Nanobody variants against a Roseobacteraceae arylsulfatase

The surface covered by the nanobody on this Roseobacteraceae arylsulfatase consisted of two helical stretches and the loops following them, where hydrophobic side chains lay among polar groups and exposed backbone. All structures and binding outcomes described here were computed rather than measured.

Target sequence: MVKITCLHTAQVHVDRFDGLFAAQGWDGALDHIVRPDLLARAQADGIEAVAEDLHTLLEGAEGVDAVLCTCSTLGPLVDRFDRPTVLRIDRPAMTAAAAYPDVLIAVCLESTRSASLALFEDCAKGTAAQAQVVICPAAWPHFEAGDMNAFYRQIAQSVGQAVIAAPQTACIVLAQASMQGAAMLLSDMGVPVLATPVLAVRQAIRIARQAPA

Starting nanobody sequence: QVQLVETGGGLVQPGGSLRLSCTASGFSFSTSIMNWVRQAPGKGLEWLSLILSRIGLTSYADSVKGRFTISRDNAKNTLYLQMNSLQPDDTAVYFCARRLWILNYLDFRGFDHWGQGTQVTVSS

In silico complex, binder last:
């Protein structure tokens, strides 16, 4: 049976990604690894502090047909592991965003800022595409408290203010999986709003179906 | 048929206040980005303020920030501008204008519907 493993740093993503894979018609095996400790250590001490543990975890999962790491903060370590069957969640969205000349990348965690920008720059190599990053720091405590409506509204407020300040913005990326629900509040921006989870799920399925058994 | 009708203009002394209204019909007001723009005698258009449809976020030109407040009532299809601490250089015709998207919102060519305007005169 074709198998995908999701690696999360927040428990809320288990049910979310179960639903997203089902909505895409996934009929293979799907399991979840939840390691909130990896994000906590990465925020406190930098991503190098968790590099060895993440590497060991990804090595242990090389037998599955695809791995989707849903934590954008850990994305640079996923890239360093450098396996075609291991996908960081934000790469498909950043690849799509690189088609636009002026991109606004929204994050809620300072620990995700430089990784998200570096990924965009990699995806935009050879293009004239440019990005700026907006941090939505007042939003993250709402996510931790489970107040998703307040979380999404604070993201939309911060992103809306940034677009007003940069009216040339041609595309918005919500770079963290948790932010997907804010997209509906940004419908009057008049530009694409790209969230990471659906594009990543589609790509993980494509990878898993093409991987040798 | 799209209509925007401004009301509430008039003569006011310096330091005074006025509230402008703009009643909209013939389009989906609740999904539109609404704006106030003014034109002083012999001058070009000056964008003053906008209000977004979904999140109610507002923005103001520096010339009016702190003195003017934009608001909307989607149930009544009405846009408002509360103007406080009015000065003689606020004398202008005031227009409400619609835009569907925020992209390039300072480019007046992107405003697809304008009201006829209401005169505000601030004179000692």
């Amino acid at each position: 049976m074709v198998k995908i493993t999701c690696l999360h740093t927040a428990q809320v993503h288990v049910d979310r990604f179960d639903g997203l894979f089902a909505a895409q018609g996934w009929d293979g095996a799907l399991d979840h690894i939840v390691r909130p400790d990896l994000l906590a250590r990465a925020q406190a001490d930098g991503i190098e502090a968790v590099a060895e543990d993440l590497h060991t975890l990804l090595e242990g999962a090389e037998g599955v047909d695809a791995v989707l790491c849903t934590c954008s903060t850990l994305g640079p370590l996923v890239d360093r592991f450098d396996r075609p069957t291991v996908l960081r969640i934000d790469r498909p969205a950043m690849t799509a965003a690189a088609a636009y000349p002026d991109v606004l990348i929204a994050v809620c965690l300072e620990s995700t800022r430089s990784a998200s920008l570096a990924l965009f720059e990699d995806c935009a190599k050879g293009t004239a595409a440019q990005a700026q990053v907006v941090i939505c720091p007042a939003a993250w405590p709402h996510f931790e408290a489970g107040d998703m409506n307040a979380f999404y509204r604070q993201i939309a407020q911060s992103v809306g203010q940034a677009v007003i300040a940069a009216p040339q913005t041609a595309c918005i990326v919500l770079a963290q999986a948790s932010m997907q629900g804010a997209a509906m509040l940004l419908s009057d921006m008049g530009v694409p709003v790209l969230a990471t989870p659906v594009l990543a799920v589609r790509q993980a399925i494509r990878i898993a179906r093409q991987a040798p058994a | 048929q799209v209509q925007l009708v401004e009301t509430g203009g008039g003569l006011v002394q310096p330091g005074g206040s006025l509230r402008l209204s703009c009643t909209a019909s013939g389009f989906s007001f609740s999904t539109s980005i609404m704006n106030w723009v003014r034109q002083a005698p012999g001058k070009g258009l000056e964008w003053l303020s906008l209000i977004l449809s979904r999140i109610g976020l507002t923005s103001y030109a520096d010339s009016v920030k702190g003195r003017f407040t934009i608001s909307r009532d989607n149930a009544k299809n009405t846009l408002y501008l509360q103007m406080n601490s009015l000065q003689p250089d606020d004398t202008a015709v005031y227009f409400c204008a619609r835009r569907l998207w925020i992209l390039n919102y300072l480019d007046f060519r992107g405003f697809d519907h304008w009201g006829q305007g209401t005169q505000v005169t601030v004179s000692s």

Residues were numbered sequentially along each chain, without an antibody numbering scheme. In the starting model, the binder's CDR2 loop lay against the target helix from Ala156 to Ile164 and reached Leu185 and Asp188. CDR3 covered target Ile164, Pro167 and the loop from Asp188 to Val191. Each variant was made from the working design, the best one up to that point, and compared with it.

Mutating binder Ile33 to Thr, in CDR1, was disfavored by the calculation. The isoleucine had rested against target Asp188, and the variant could not be placed on the target with confidence. A smaller, more polar side chain may have given too little support there. Ile33 stayed.

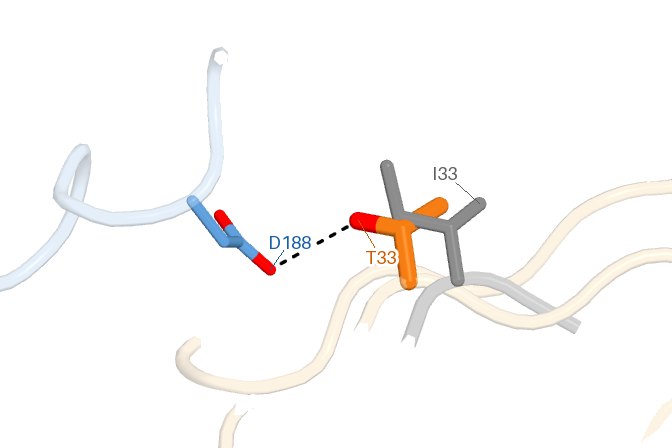
Binder Ile33 to Thr beside target Asp188, with the old side chain in gray, the new one in orange and the target in blue. Dashes in these pictures mark polar contacts in a single prediction; the description keeps to bonds found in a majority of the models.

With binder Leu57 changed to Glu in CDR2, predicted binding was much weaker. Leucine had lain along the target helix against Gln157, Gly160, Gln161 and Ile164, whereas glutamate yielded no reliable complex. Glycine leaves a shallow hollow on a helix, and burying a charge there would probably be costly.

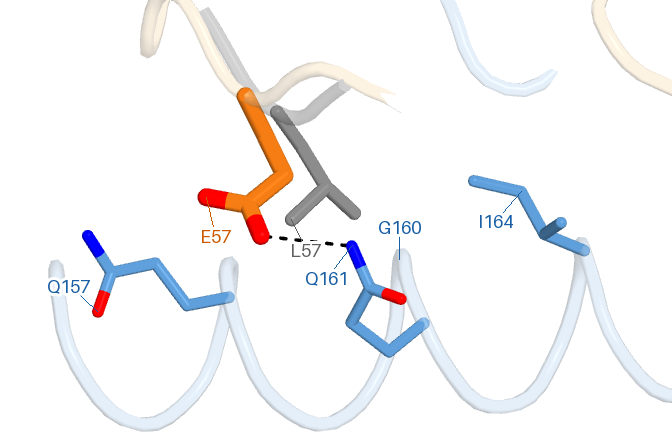
Binder Leu57 to Glu, with target Gln157, Gly160, Gln161 and Ile164.

The CDR3 mutation Leu103 to Tyr was strongly favored by the calculation and entered the working design. Leucine had touched target Val191, while tyrosine lay against Gln168 and Ala170 in the neighboring target loop. Other contacts shifted too: binder Ile33 moved from target Asp188 to Met189, and binder Ile102 from target Ile164 to Val163. Target Asp188 gained packing from binder Arg54 but lost a hydrogen bond from binder Ser53. The benefit could have come from the ring's longer reach, from this wider resettling, or from both.

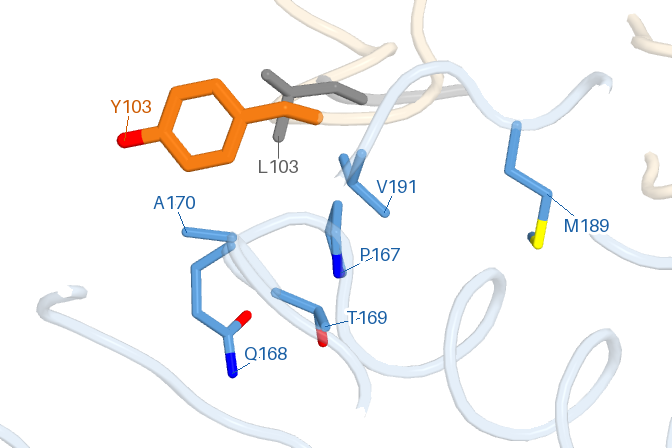
Binder Leu103 to Tyr, with target residues including Gln168, Ala170 and Val191.

Changing binder Leu57 to Val made the nanobody much less likely to bind, by the model. Valine still met target Gln157 and Gln161 but no longer reached Gly160 or Ile164. Although binder Ser53 regained its hydrogen bond to target Asp188, binder Arg54 lost its backbone bond to that residue, and binder Ile102 parted from target Val191. Hydrophobic character alone seemed insufficient at position 57.

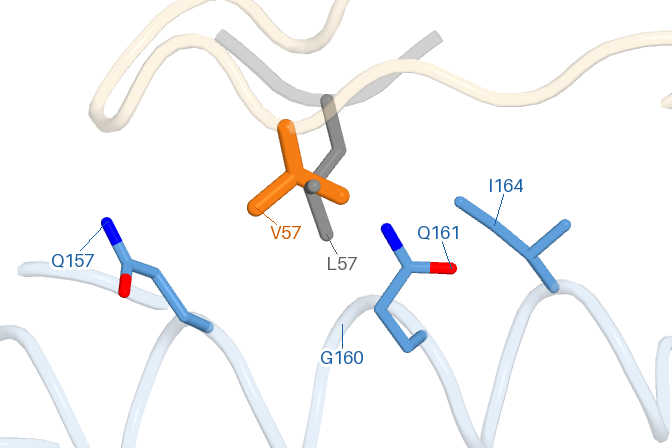
Binder Leu57 to Val, with target Gln157, Gly160, Gln161 and Ile164.

In CDR3, Tyr105 to Ile was predicted to be very damaging. The tyrosine had packed against target Ile164 and Pro167 and hydrogen bonded to the Ile164 backbone. No trustworthy pose emerged for the variant, plausibly because isoleucine offered neither a flat ring to lay against proline nor a hydroxyl.

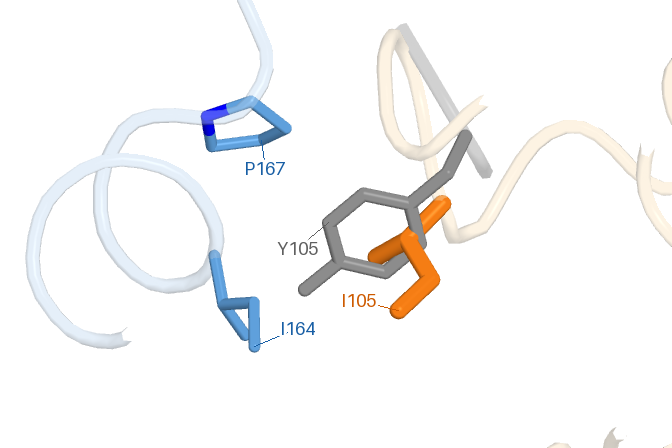
Binder Tyr105 to Ile, with target Ile164 and Pro167.

The calculation strongly disfavored Ile55 to Val in CDR2. Valine kept the contact with target Ala156 and the backbone hydrogen bond to Gln157, but fell short of Leu185. Binder Ile33 and Ile102 also lost touch with target Met189 and Val191, respectively. Isoleucine's extra carbon apparently let it bridge the two helical stretches, and it was retained.

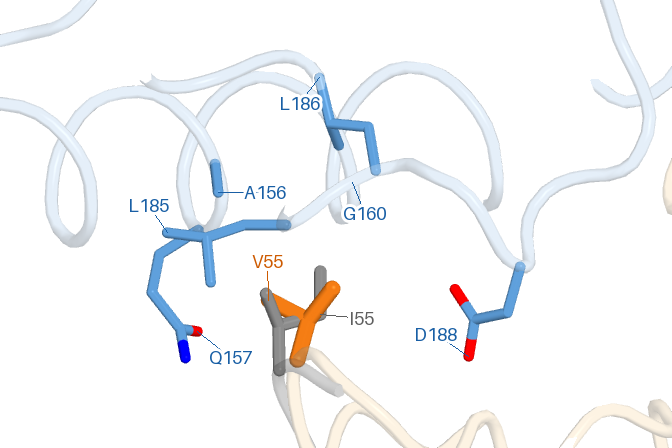
Binder Ile55 to Val, with target residues including Ala156, Gln157 and Leu185.

Binder Tyr105 to Asp was expected to hurt binding greatly. The model found no dependable arrangement for this variant. A short, charged side chain would probably be a poor cover for target Ile164 and Pro167, the nonpolar surface beneath the tyrosine ring.

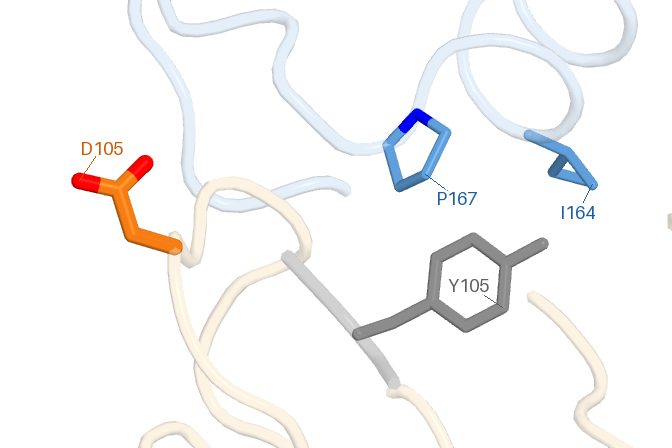
Binder Tyr105 to Asp, laid onto the earlier design's pose, with target Ile164 and Pro167.

For binder Tyr105 to Gln, predicted binding was far weaker, and the working design kept its tyrosine. The placement of the nanobody was again uncertain. Glutamine can donate a hydrogen bond to a backbone such as that of target Ile164, so the result suggested that this ability could not make up for the ring's shape and packing.

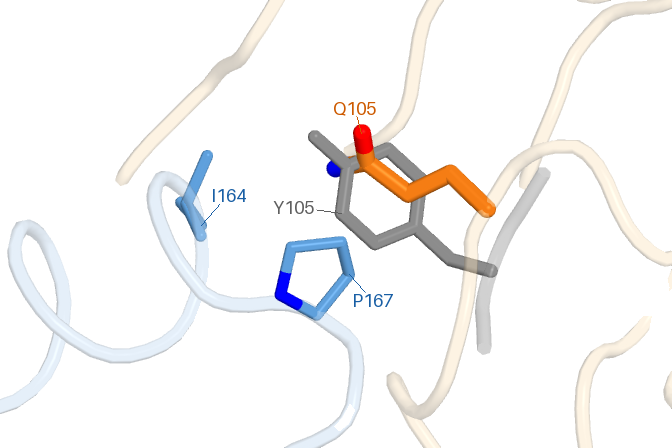
Binder Tyr105 to Gln, with target Ile164 and Pro167.

The variant taking binder Tyr103 to Arg was less likely to bind, by the model, and was set aside. Arginine gave up target Gln168, kept Ala170, touched Val191 and hydrogen bonded to the Thr169 backbone. Several surrounding contacts returned to their starting pattern, and binder Ile102 lost both its packing against target Val163 and its backbone pairing with Met189. Those losses may have outweighed the new hydrogen bond.

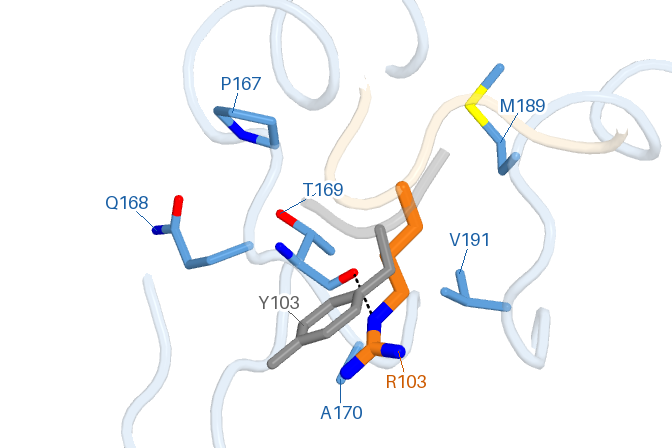
Binder Tyr103 to Arg, with target residues including Gln168, Thr169, Ala170 and Val191.

Arg54 to Lys, in CDR2, was predicted to be advantageous and was carried forward alongside Tyr103. Lysine preserved the packing against target Leu185 and Asp188, the hydrogen bond to Ser187 and the backbone bond to Asp188, while dropping the contact with Met184. Both residues offered a positive charge near the aspartate, and the contacts did not explain the gain.

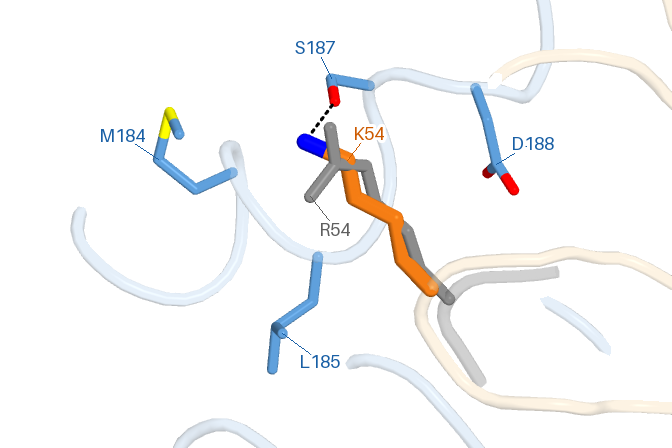
Binder Arg54 to Lys, with target Met184, Leu185, Ser187 and Asp188.

Binder Leu57 to Val, now in the Lys54 background, was strongly disfavored by the calculation. Here leucine touched target Gly160, Gln161 and Ile164, while valine traded Gly160 for Gln157. Binder Lys54 gained a hydrogen bond to the backbone of target Met184, without rescuing the variant. Both valine variants had lost contact with Gly160, which pointed to the value of covering that hollow.

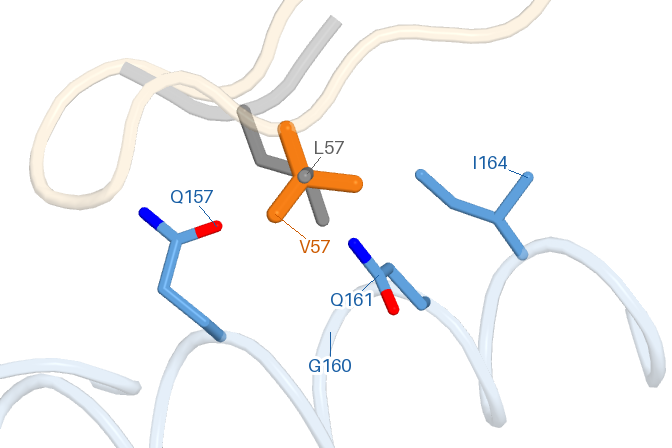
Binder Leu57 to Val, shown against target Gln157, Gly160, Gln161 and Ile164.

Mutating binder Leu57 to Phe was predicted to be highly damaging. With no convincing complex to inspect, the cause was uncertain, but the rigid ring may have been too bulky for the space around target Gly160, Gln161 and Ile164. Leucine remained in the working design.

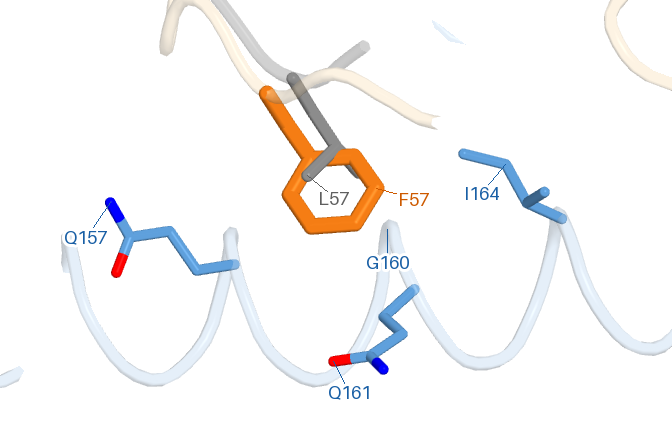
Binder Leu57 to Phe, with target Gln157, Gly160, Gln161 and Ile164.

In CDR3, Trp101 to Ser was expected to help, and it joined Lys54 and Tyr103 in the working design. Tryptophan had only leaned on target Gly190. Serine kept that contact and added a hydrogen bond to the glycine's backbone. A small hydroxyl side chain seemed better suited than a large ring to this accessible stretch of main chain.

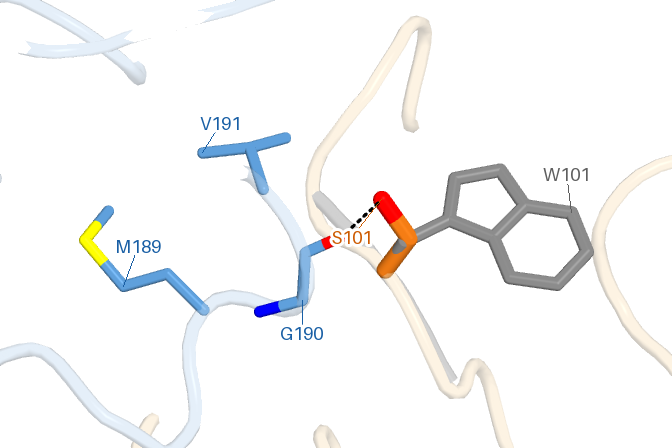
Binder Trp101 to Ser, with target Met189, Gly190 and Val191.

Changing binder Tyr105 to Pro gave weaker predicted binding, and the mutation was not kept. Proline still touched target Pro167 but lost both the packing and the hydrogen bond at Ile164. Elsewhere, binder Lys54 gained a bond to the backbone of target Met184, and binder Ile102 lost target Val191. The decline was consistent with tyrosine serving to engage target Ile164 and Pro167 together.

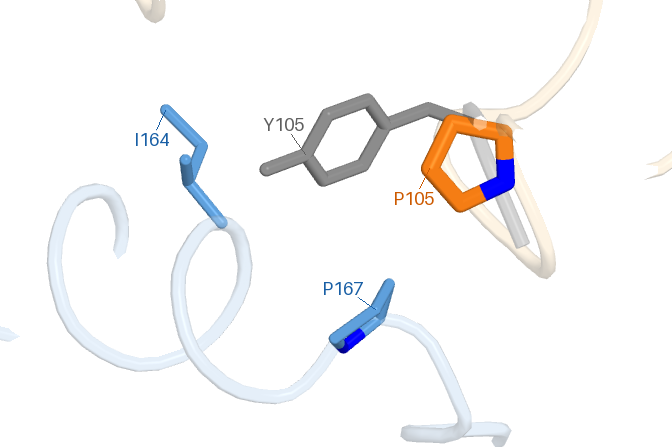
Binder Tyr105 to Pro, with target Ile164 and Pro167.

Binder Tyr103 to Leu was predicted to be tolerated, with essentially no change, so tyrosine stayed. Leucine now reached target Gln168 and Ala170, missing only the tyrosine's contact with Thr169, whereas in the starting design it had sat on Val191. With binder Lys54 and Ser101 present, either side chain could apparently engage this loop, although neither mutation could be singled out as the cause.

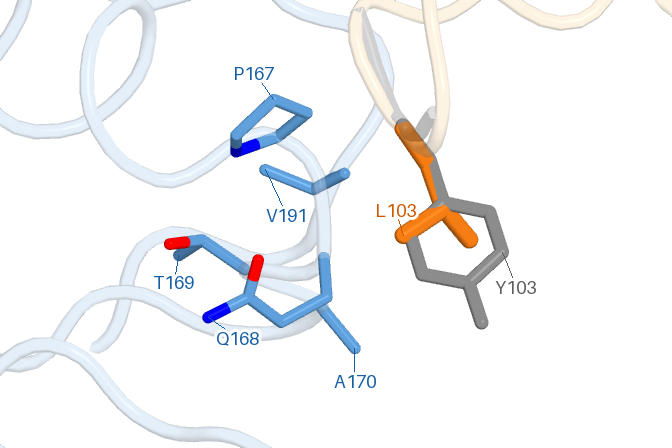
Binder Tyr103 to Leu, with target residues including Gln168, Thr169 and Ala170.

The best design overall carried Arg54 to Lys, Trp101 to Ser and Leu103 to Tyr. Its interface was modelled with confidence, and its predicted binding was much stronger than that of the start.

Final nanobody sequence: QVQLVETGGGLVQPGGSLRLSCTASGFSFSTSIMNWVRQAPGKGLEWLSLILSKIGLTSYADSVKGRFTISRDNAKNTLYLQMNSLQPDDTAVYFCARRLSIYNYLDFRGFDHWGQGTQVTVSS

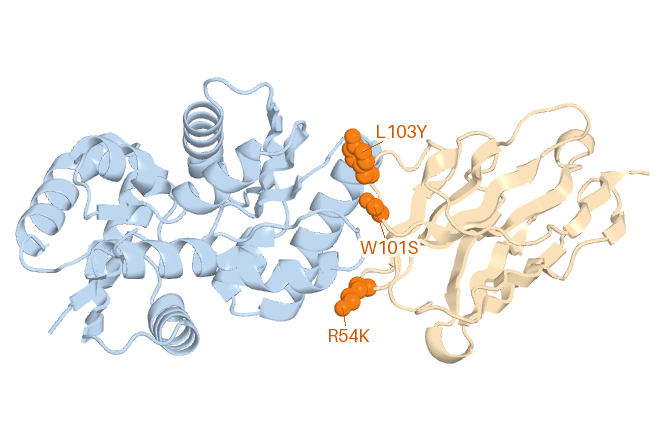
The whole final complex, with the target in pale blue, the binder in pale orange and the side chains that differ from the start as orange spheres.

Taken together, the predictions favored closely fitted aliphatic side chains on the target's helices: binder Ile55 spanning target Ala156 and Leu185, and binder Leu57 covering target Gly160 beside Ile164. They preferred lysine to arginine at binder position 54, near target Ser187 and Asp188, and isoleucine to threonine at position 33, which ended up against target Met189.

In CDR3, they favored packing combined with hydrogen bonds to the target backbone, through binder Tyr105 at target Ile164 and Pro167 and the small binder Ser101 at target Gly190. Position 103 did best when it lay against target Gln168 and Ala170, which tyrosine achieved in both backgrounds compared and leucine only in the later one. Binder Ile102 and Asn104 paired backbone to backbone with target Met189 and Pro167, respectively, though neither was varied. The changes to avoid, by these predictions, were shortening Ile55, putting a charged, smaller or aromatic residue at 57, placing arginine at 103 and giving up the tyrosine at 105.